Substitutions in a minibinder against HapK

Target, the REDY-like protein HapK from Phyllobacteriaceae: MSPTRTEATMRRMLVFFSLKPETDPKAYEEWARTVDIPEVNAFDSVASFTVHRCASTVGDKPSPHDYVEILDVSDPQAFDEDLVSDTMKALARDFAQYAEPPAFVWTEPL

Starting minibinder: MKKEKLDEIVDVLYRLKRLLGRLGIDEPNEEAIKIAEDLEPLAELDEVDLSDDDKDYIKYQISLIVANVEEGGNAQKVVEAAAEDIEEIIQ

Binder helix 3 runs from the target's helical F95 and A96, past loop residues P101 and P102, to strand residues F104 and W106. Binder helix 4 and the preceding loop face the target helix bearing D80, L83 and V84. All structures and binding outcomes here come from computation, not measurement. Every substitution is made in the binder, on the current lead, which begins as the starting design.

Mutant 1. When E27A is introduced, predicted binding is essentially unchanged. Neither glutamate nor alanine at this loop position keeps steady contact with the target, so the charge seems dispensable. The lead stays.

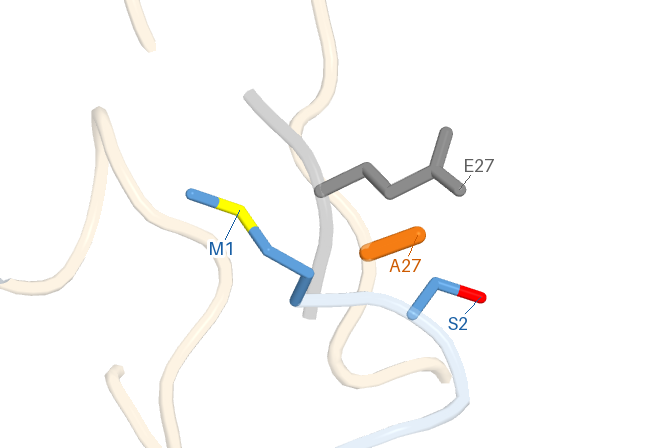
E27A near target M1 and S2, with the old side chain gray, the new one orange and target residues blue. Each close-up shows one of several predicted models, with close polar atoms joined by dashes; the text goes by what most predictions agree on, which may be fewer bonds.

Mutant 2. Carrying Y60V, N74Q and V78W, the binder is predicted to bind far worse than the current lead. In the lead, Y60 on helix 3 nestles among target A92, F95, P102 and F104, loop residue N74 hydrogen-bonds to target D80, and V78 on helix 4 touches target L83. The mutant has no reliable placement, so blame cannot be apportioned. It is dropped.

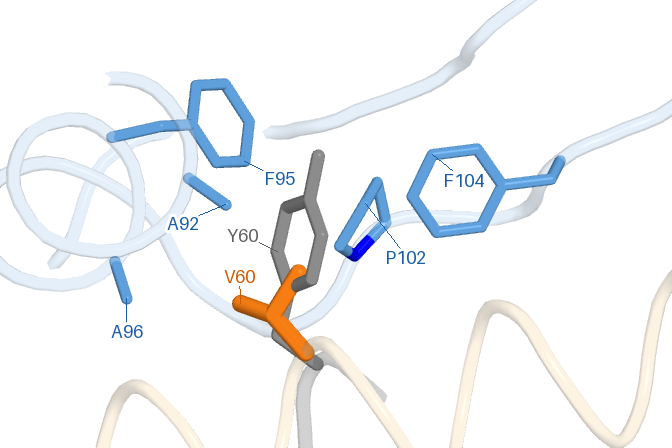
Y60V with target A92, F95, P102 and F104.

Mutant 3. The Y60P substitution severely compromises predicted affinity, and is discarded. No dependable complex emerges. Proline removes the ring from a hydrophobic patch and also tends to disrupt helices; either could explain the loss.

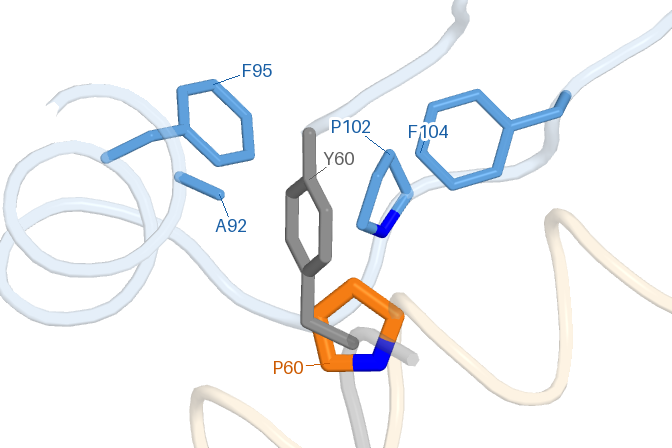
Y60P beside target F95, P102 and F104.

Mutant 4. Against the current lead, Y60F ties on predicted affinity. Phenylalanine meets target A92, F95, P102 and F104 just as tyrosine does, suggesting that the ring matters and the hydroxyl does not. The lead keeps Y60.

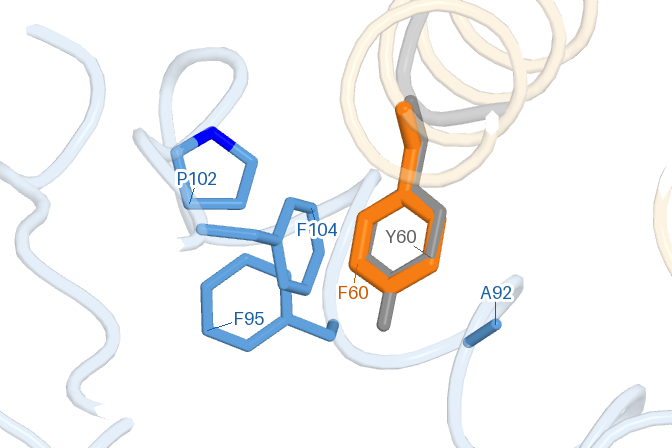
Y60F among target A92, F95, P102 and F104.

Mutant 5. Predicted affinity for K77V with D85Y goes down. On helix 4, K77 lies along target D80, E81 and V84 and pairs with the charge of E81, whereas valine reaches only V84. Y85 trades a salt bridge with target K89 for a hydrogen bond to target R93. The lost charge pairs are a plausible cost, and neither substitution is kept.

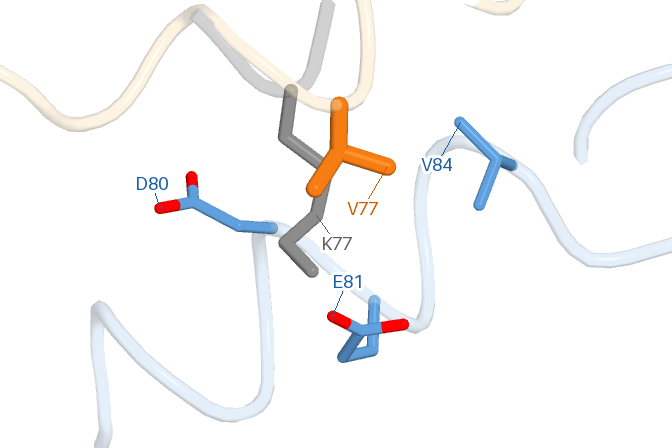
K77V opposite target D80, E81 and V84.

Mutant 6. When K59M, Y60V and K77Y are introduced, modelled binding is weakened. They replace the helix 3 lysine resting on target P101, the ring at 60 and the lysine paired with target E81. The binding mode is too uncertain to interpret, although both Y60V mutants fare poorly. The lead stands.

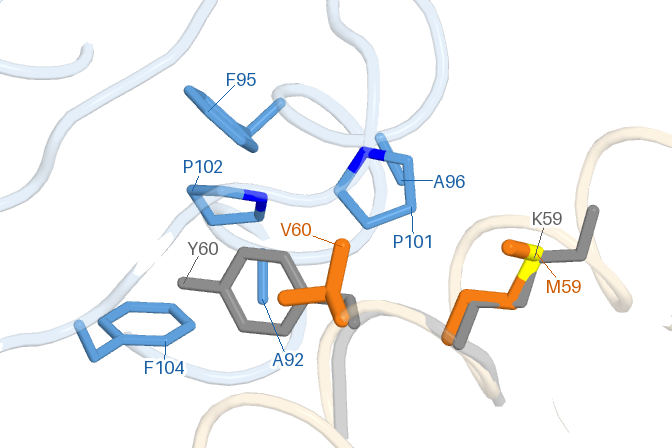
Y60V and K59M near target F95, P101, P102 and F104.

Mutant 7. Carrying E27V, the binder is expected to bind like the current lead. Valine, like glutamate and alanine, finds no lasting partner on the target from this loop position. E27 remains.

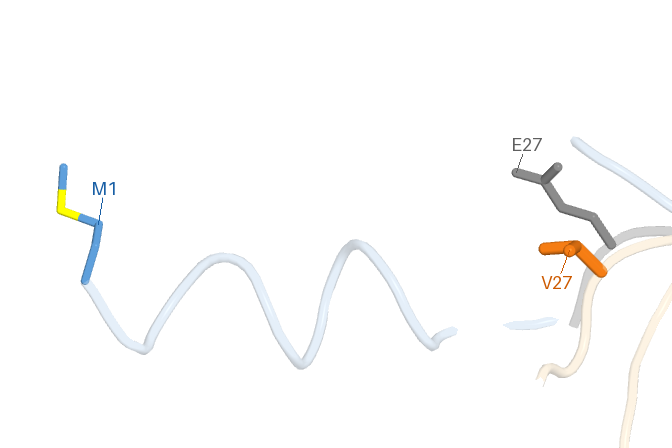
E27V near target M1.

Mutant 8. The G73I substitution greatly boosts predicted affinity. Glycine in the loop after helix 3 has no steady target contact, while isoleucine reaches target P76 and W106. Binder L64 also gains contact with target M13, and binder N68 settles against the W106 ring. The branched side chain probably buries hydrophobic surface that glycine leaves uncovered. This becomes the current lead.

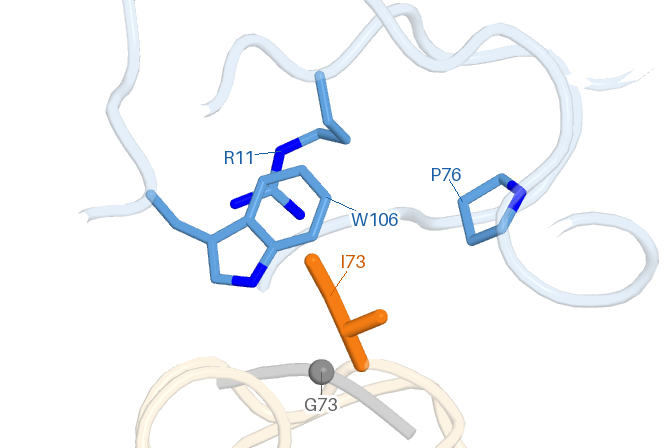
G73I with target R11, P76 and W106.

Mutant 9. Against the current lead, D56F with E71A wins on predicted affinity. On helix 3, F56 gives up aspartate's salt bridge with target K20 but spreads across target F95, A96, E100 and P101. A71 keeps contact with target W106, shedding both a salt bridge to target R11 and a close approach to the like-charged target E108. Added nonpolar burial, relieved repulsion or both may be responsible. Both substitutions are carried forward.

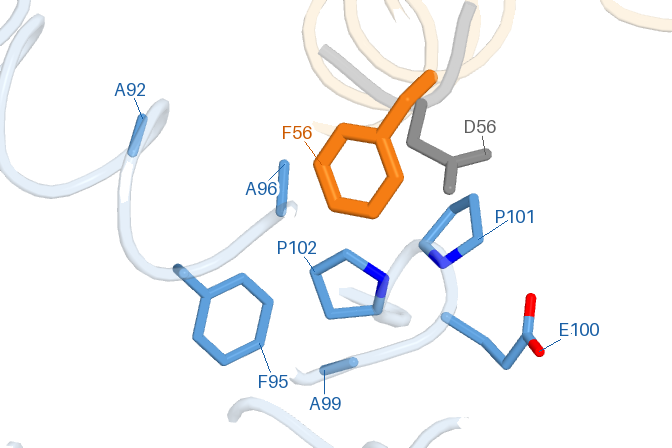
D56F with target F95, A96, E100 and P101.

Mutant 10. Predicted affinity for Y60F with S63N stays about the same. F60 retains target F95, P102 and F104, though not A92. On helix 3, N63 touches target F104 as serine does and adds a hydrogen bond to the target's P102 backbone, with no evident net benefit. The lead is unchanged.

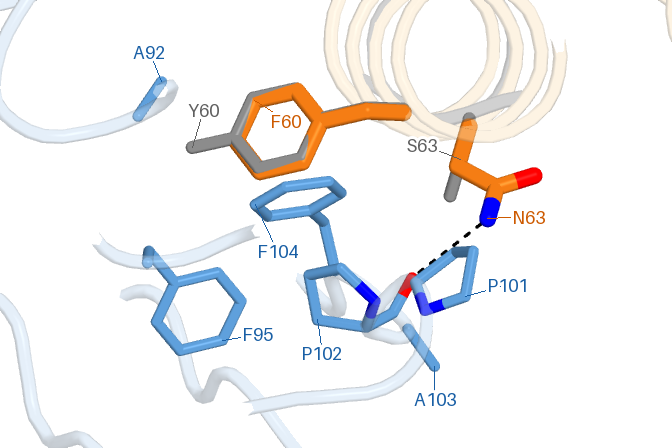
Y60F and S63N beside target F95, P102 and F104.

Mutant 11. When D26E, N68I and V78A are introduced, predicted binding is greatly weakened. N68 on helix 3 leans on and hydrogen-bonds to target W106; isoleucine loses both interactions and only grazes target F79 and L83. Loop residue E26 merely brushes target R5 and R11, where aspartate has no steady partner. A78 preserves the backbone hydrogen bond to target D80 and touches target L83. The loss at W106 is a likely cause, but is not isolated. The mutant is dropped.

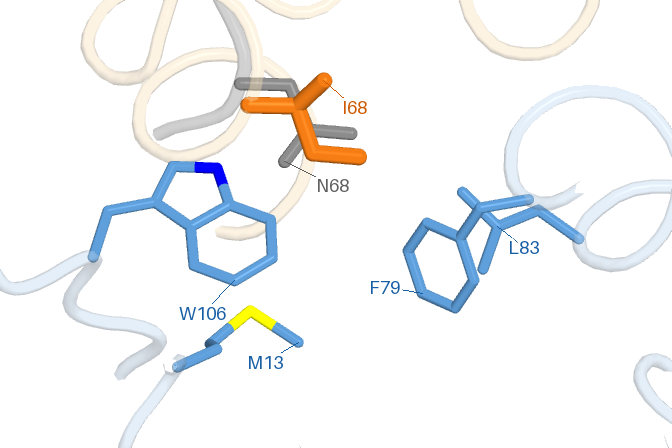
N68I near target F79, L83 and W106.

Mutant 12. Carrying Y60F, N68S and A75F, the binder is predicted to bind better than the current lead. In the loop before helix 4, A75 hardly reaches target D80, whereas phenylalanine fits among target F79, D80, L83 and W106. The smaller S68 preserves the hydrogen bond to W106, and F60 stays on target F95, P102 and F104. Binder I25 now meets target P76, and binder D26 pairs with target R11. Since Y60F alone was neutral, the gain plausibly comes from F75, perhaps with S68 making room. All three enter the lead.

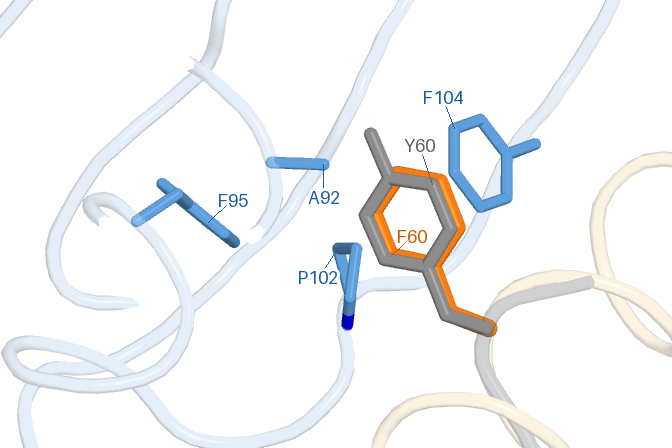
Y60F against target F95, P102 and F104.

Mutant 13. The A67Y and S68Y substitutions together sharply compromise predicted affinity. In the lead, these small helix 3 residues sit against target F104 and W106, respectively. The mutant yields no trustworthy arrangement, so crowding by the tyrosines is only an inference. Neither is kept.

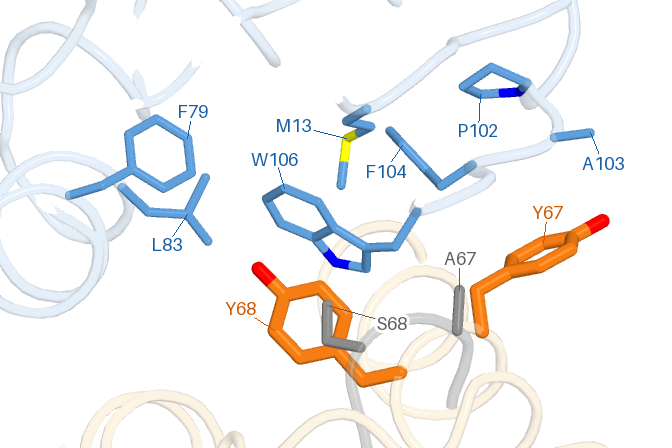
A67Y and S68Y near target F79, L83, F104 and W106.

Mutant 14. Against the current lead, I25L with F60E and A67N loses heavily on predicted affinity. L25 lacks isoleucine's contacts with target P76 and Q77. E60 still touches target P102 and F104 but loses F95, and puts a charge on a nonpolar patch, which is probably costly. N67 stays against target F104, adding a hydrogen bond to its backbone and contact with target V105, without rescuing the combination. The lead holds.

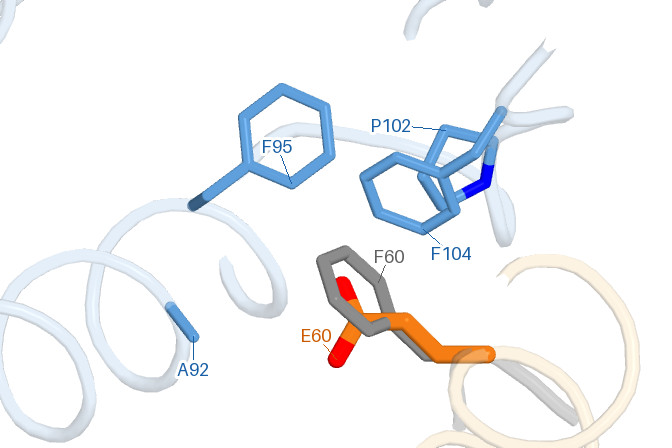
F60E facing target F95, P102 and F104.

Mutant 15. Predicted affinity for A67I with F75I goes down. I67 extends alanine's contact from target F104 to W106, but I75 keeps only target D80, losing F79, L83 and W106. Binder I25 also leaves target P76, and binder D26 loses its salt bridge to target R11. Isoleucine probably cannot fill the space the ring occupies, though I67 may contribute. Both are discarded.

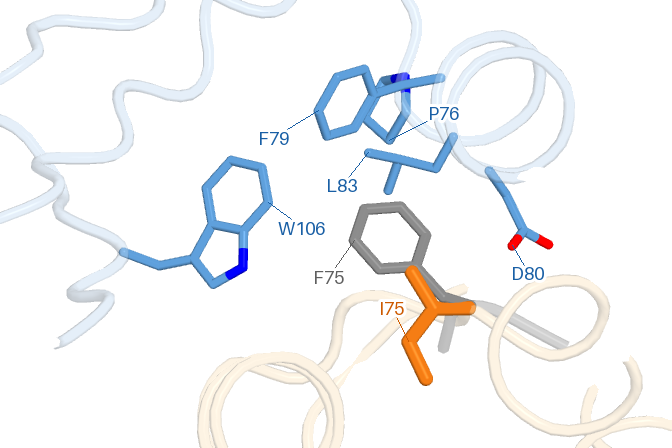
F75I with target F79, D80, L83 and W106.

Mutant 16. When S63F, S68V and Q76K are introduced, predicted binding is drastically weakened. In the lead, S63 rests against target F104, S68 hydrogen-bonds to target W106, and Q76 on helix 4 binds target D80 through its backbone. The mutant cannot be placed with any certainty. Excess bulk at 63 and the missing hydroxyl at 68 are possible causes. The lead is retained.

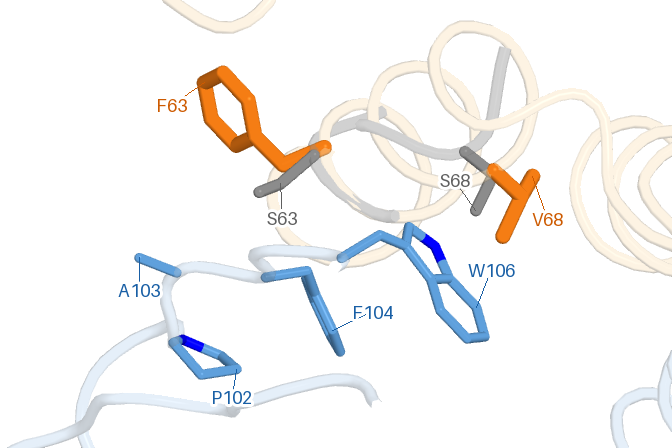
S63F and S68V, laid onto the earlier design's pose, beside target P102, F104 and W106.

The best design overall is mutant 12, carrying D56F, Y60F, N68S, E71A, G73I and A75F. It has a confidently modelled interface and is predicted to bind far better than the starting design.

Final sequence: MKKEKLDEIVDVLYRLKRLLGRLGIDEPNEEAIKIAEDLEPLAELDEVDLSDDDKFYIKFQISLIVASVEAGINFQKVVEAAAEDIEEIIQ

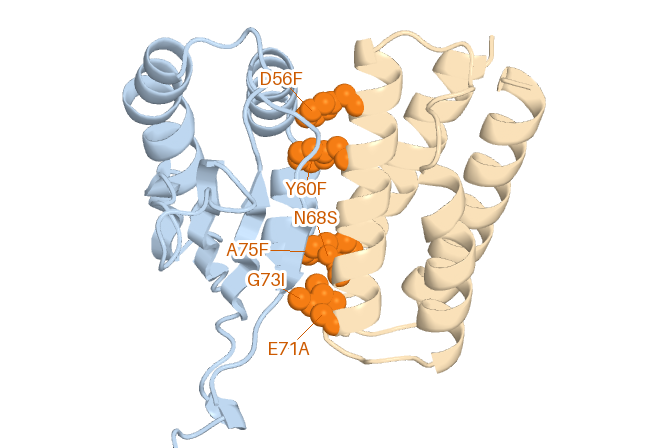
The final complex, with the target pale blue, the binder pale orange and side chains that differ from the start as orange spheres.

The predictions favor hydrophobic coverage of two neighboring parts of HapK. Around target F95, P101, P102 and F104, they favor an aromatic ring at binder position 60, tyrosine or phenylalanine alike, and phenylalanine at 56, tested only alongside A71. Around target F79, L83 and W106, they favor isoleucine at binder position 73, the clearest single gain, and phenylalanine at 75, which arrived with other substitutions.

Between these anchors, the favored designs keep binder positions 63 and 67 small and give 68 a compact polar side chain that hydrogen-bonds to target W106. They also keep lysine at binder position 77, beside target D80 and E81, while position 27 seems indifferent. The predictions argue against proline at 60 and, on evidence from combined substitutions only, against valine or glutamate at 60, aromatic bulk at 63, 67 or 68, aliphatic residues at 68, and exchanging the ring at 75 for isoleucine.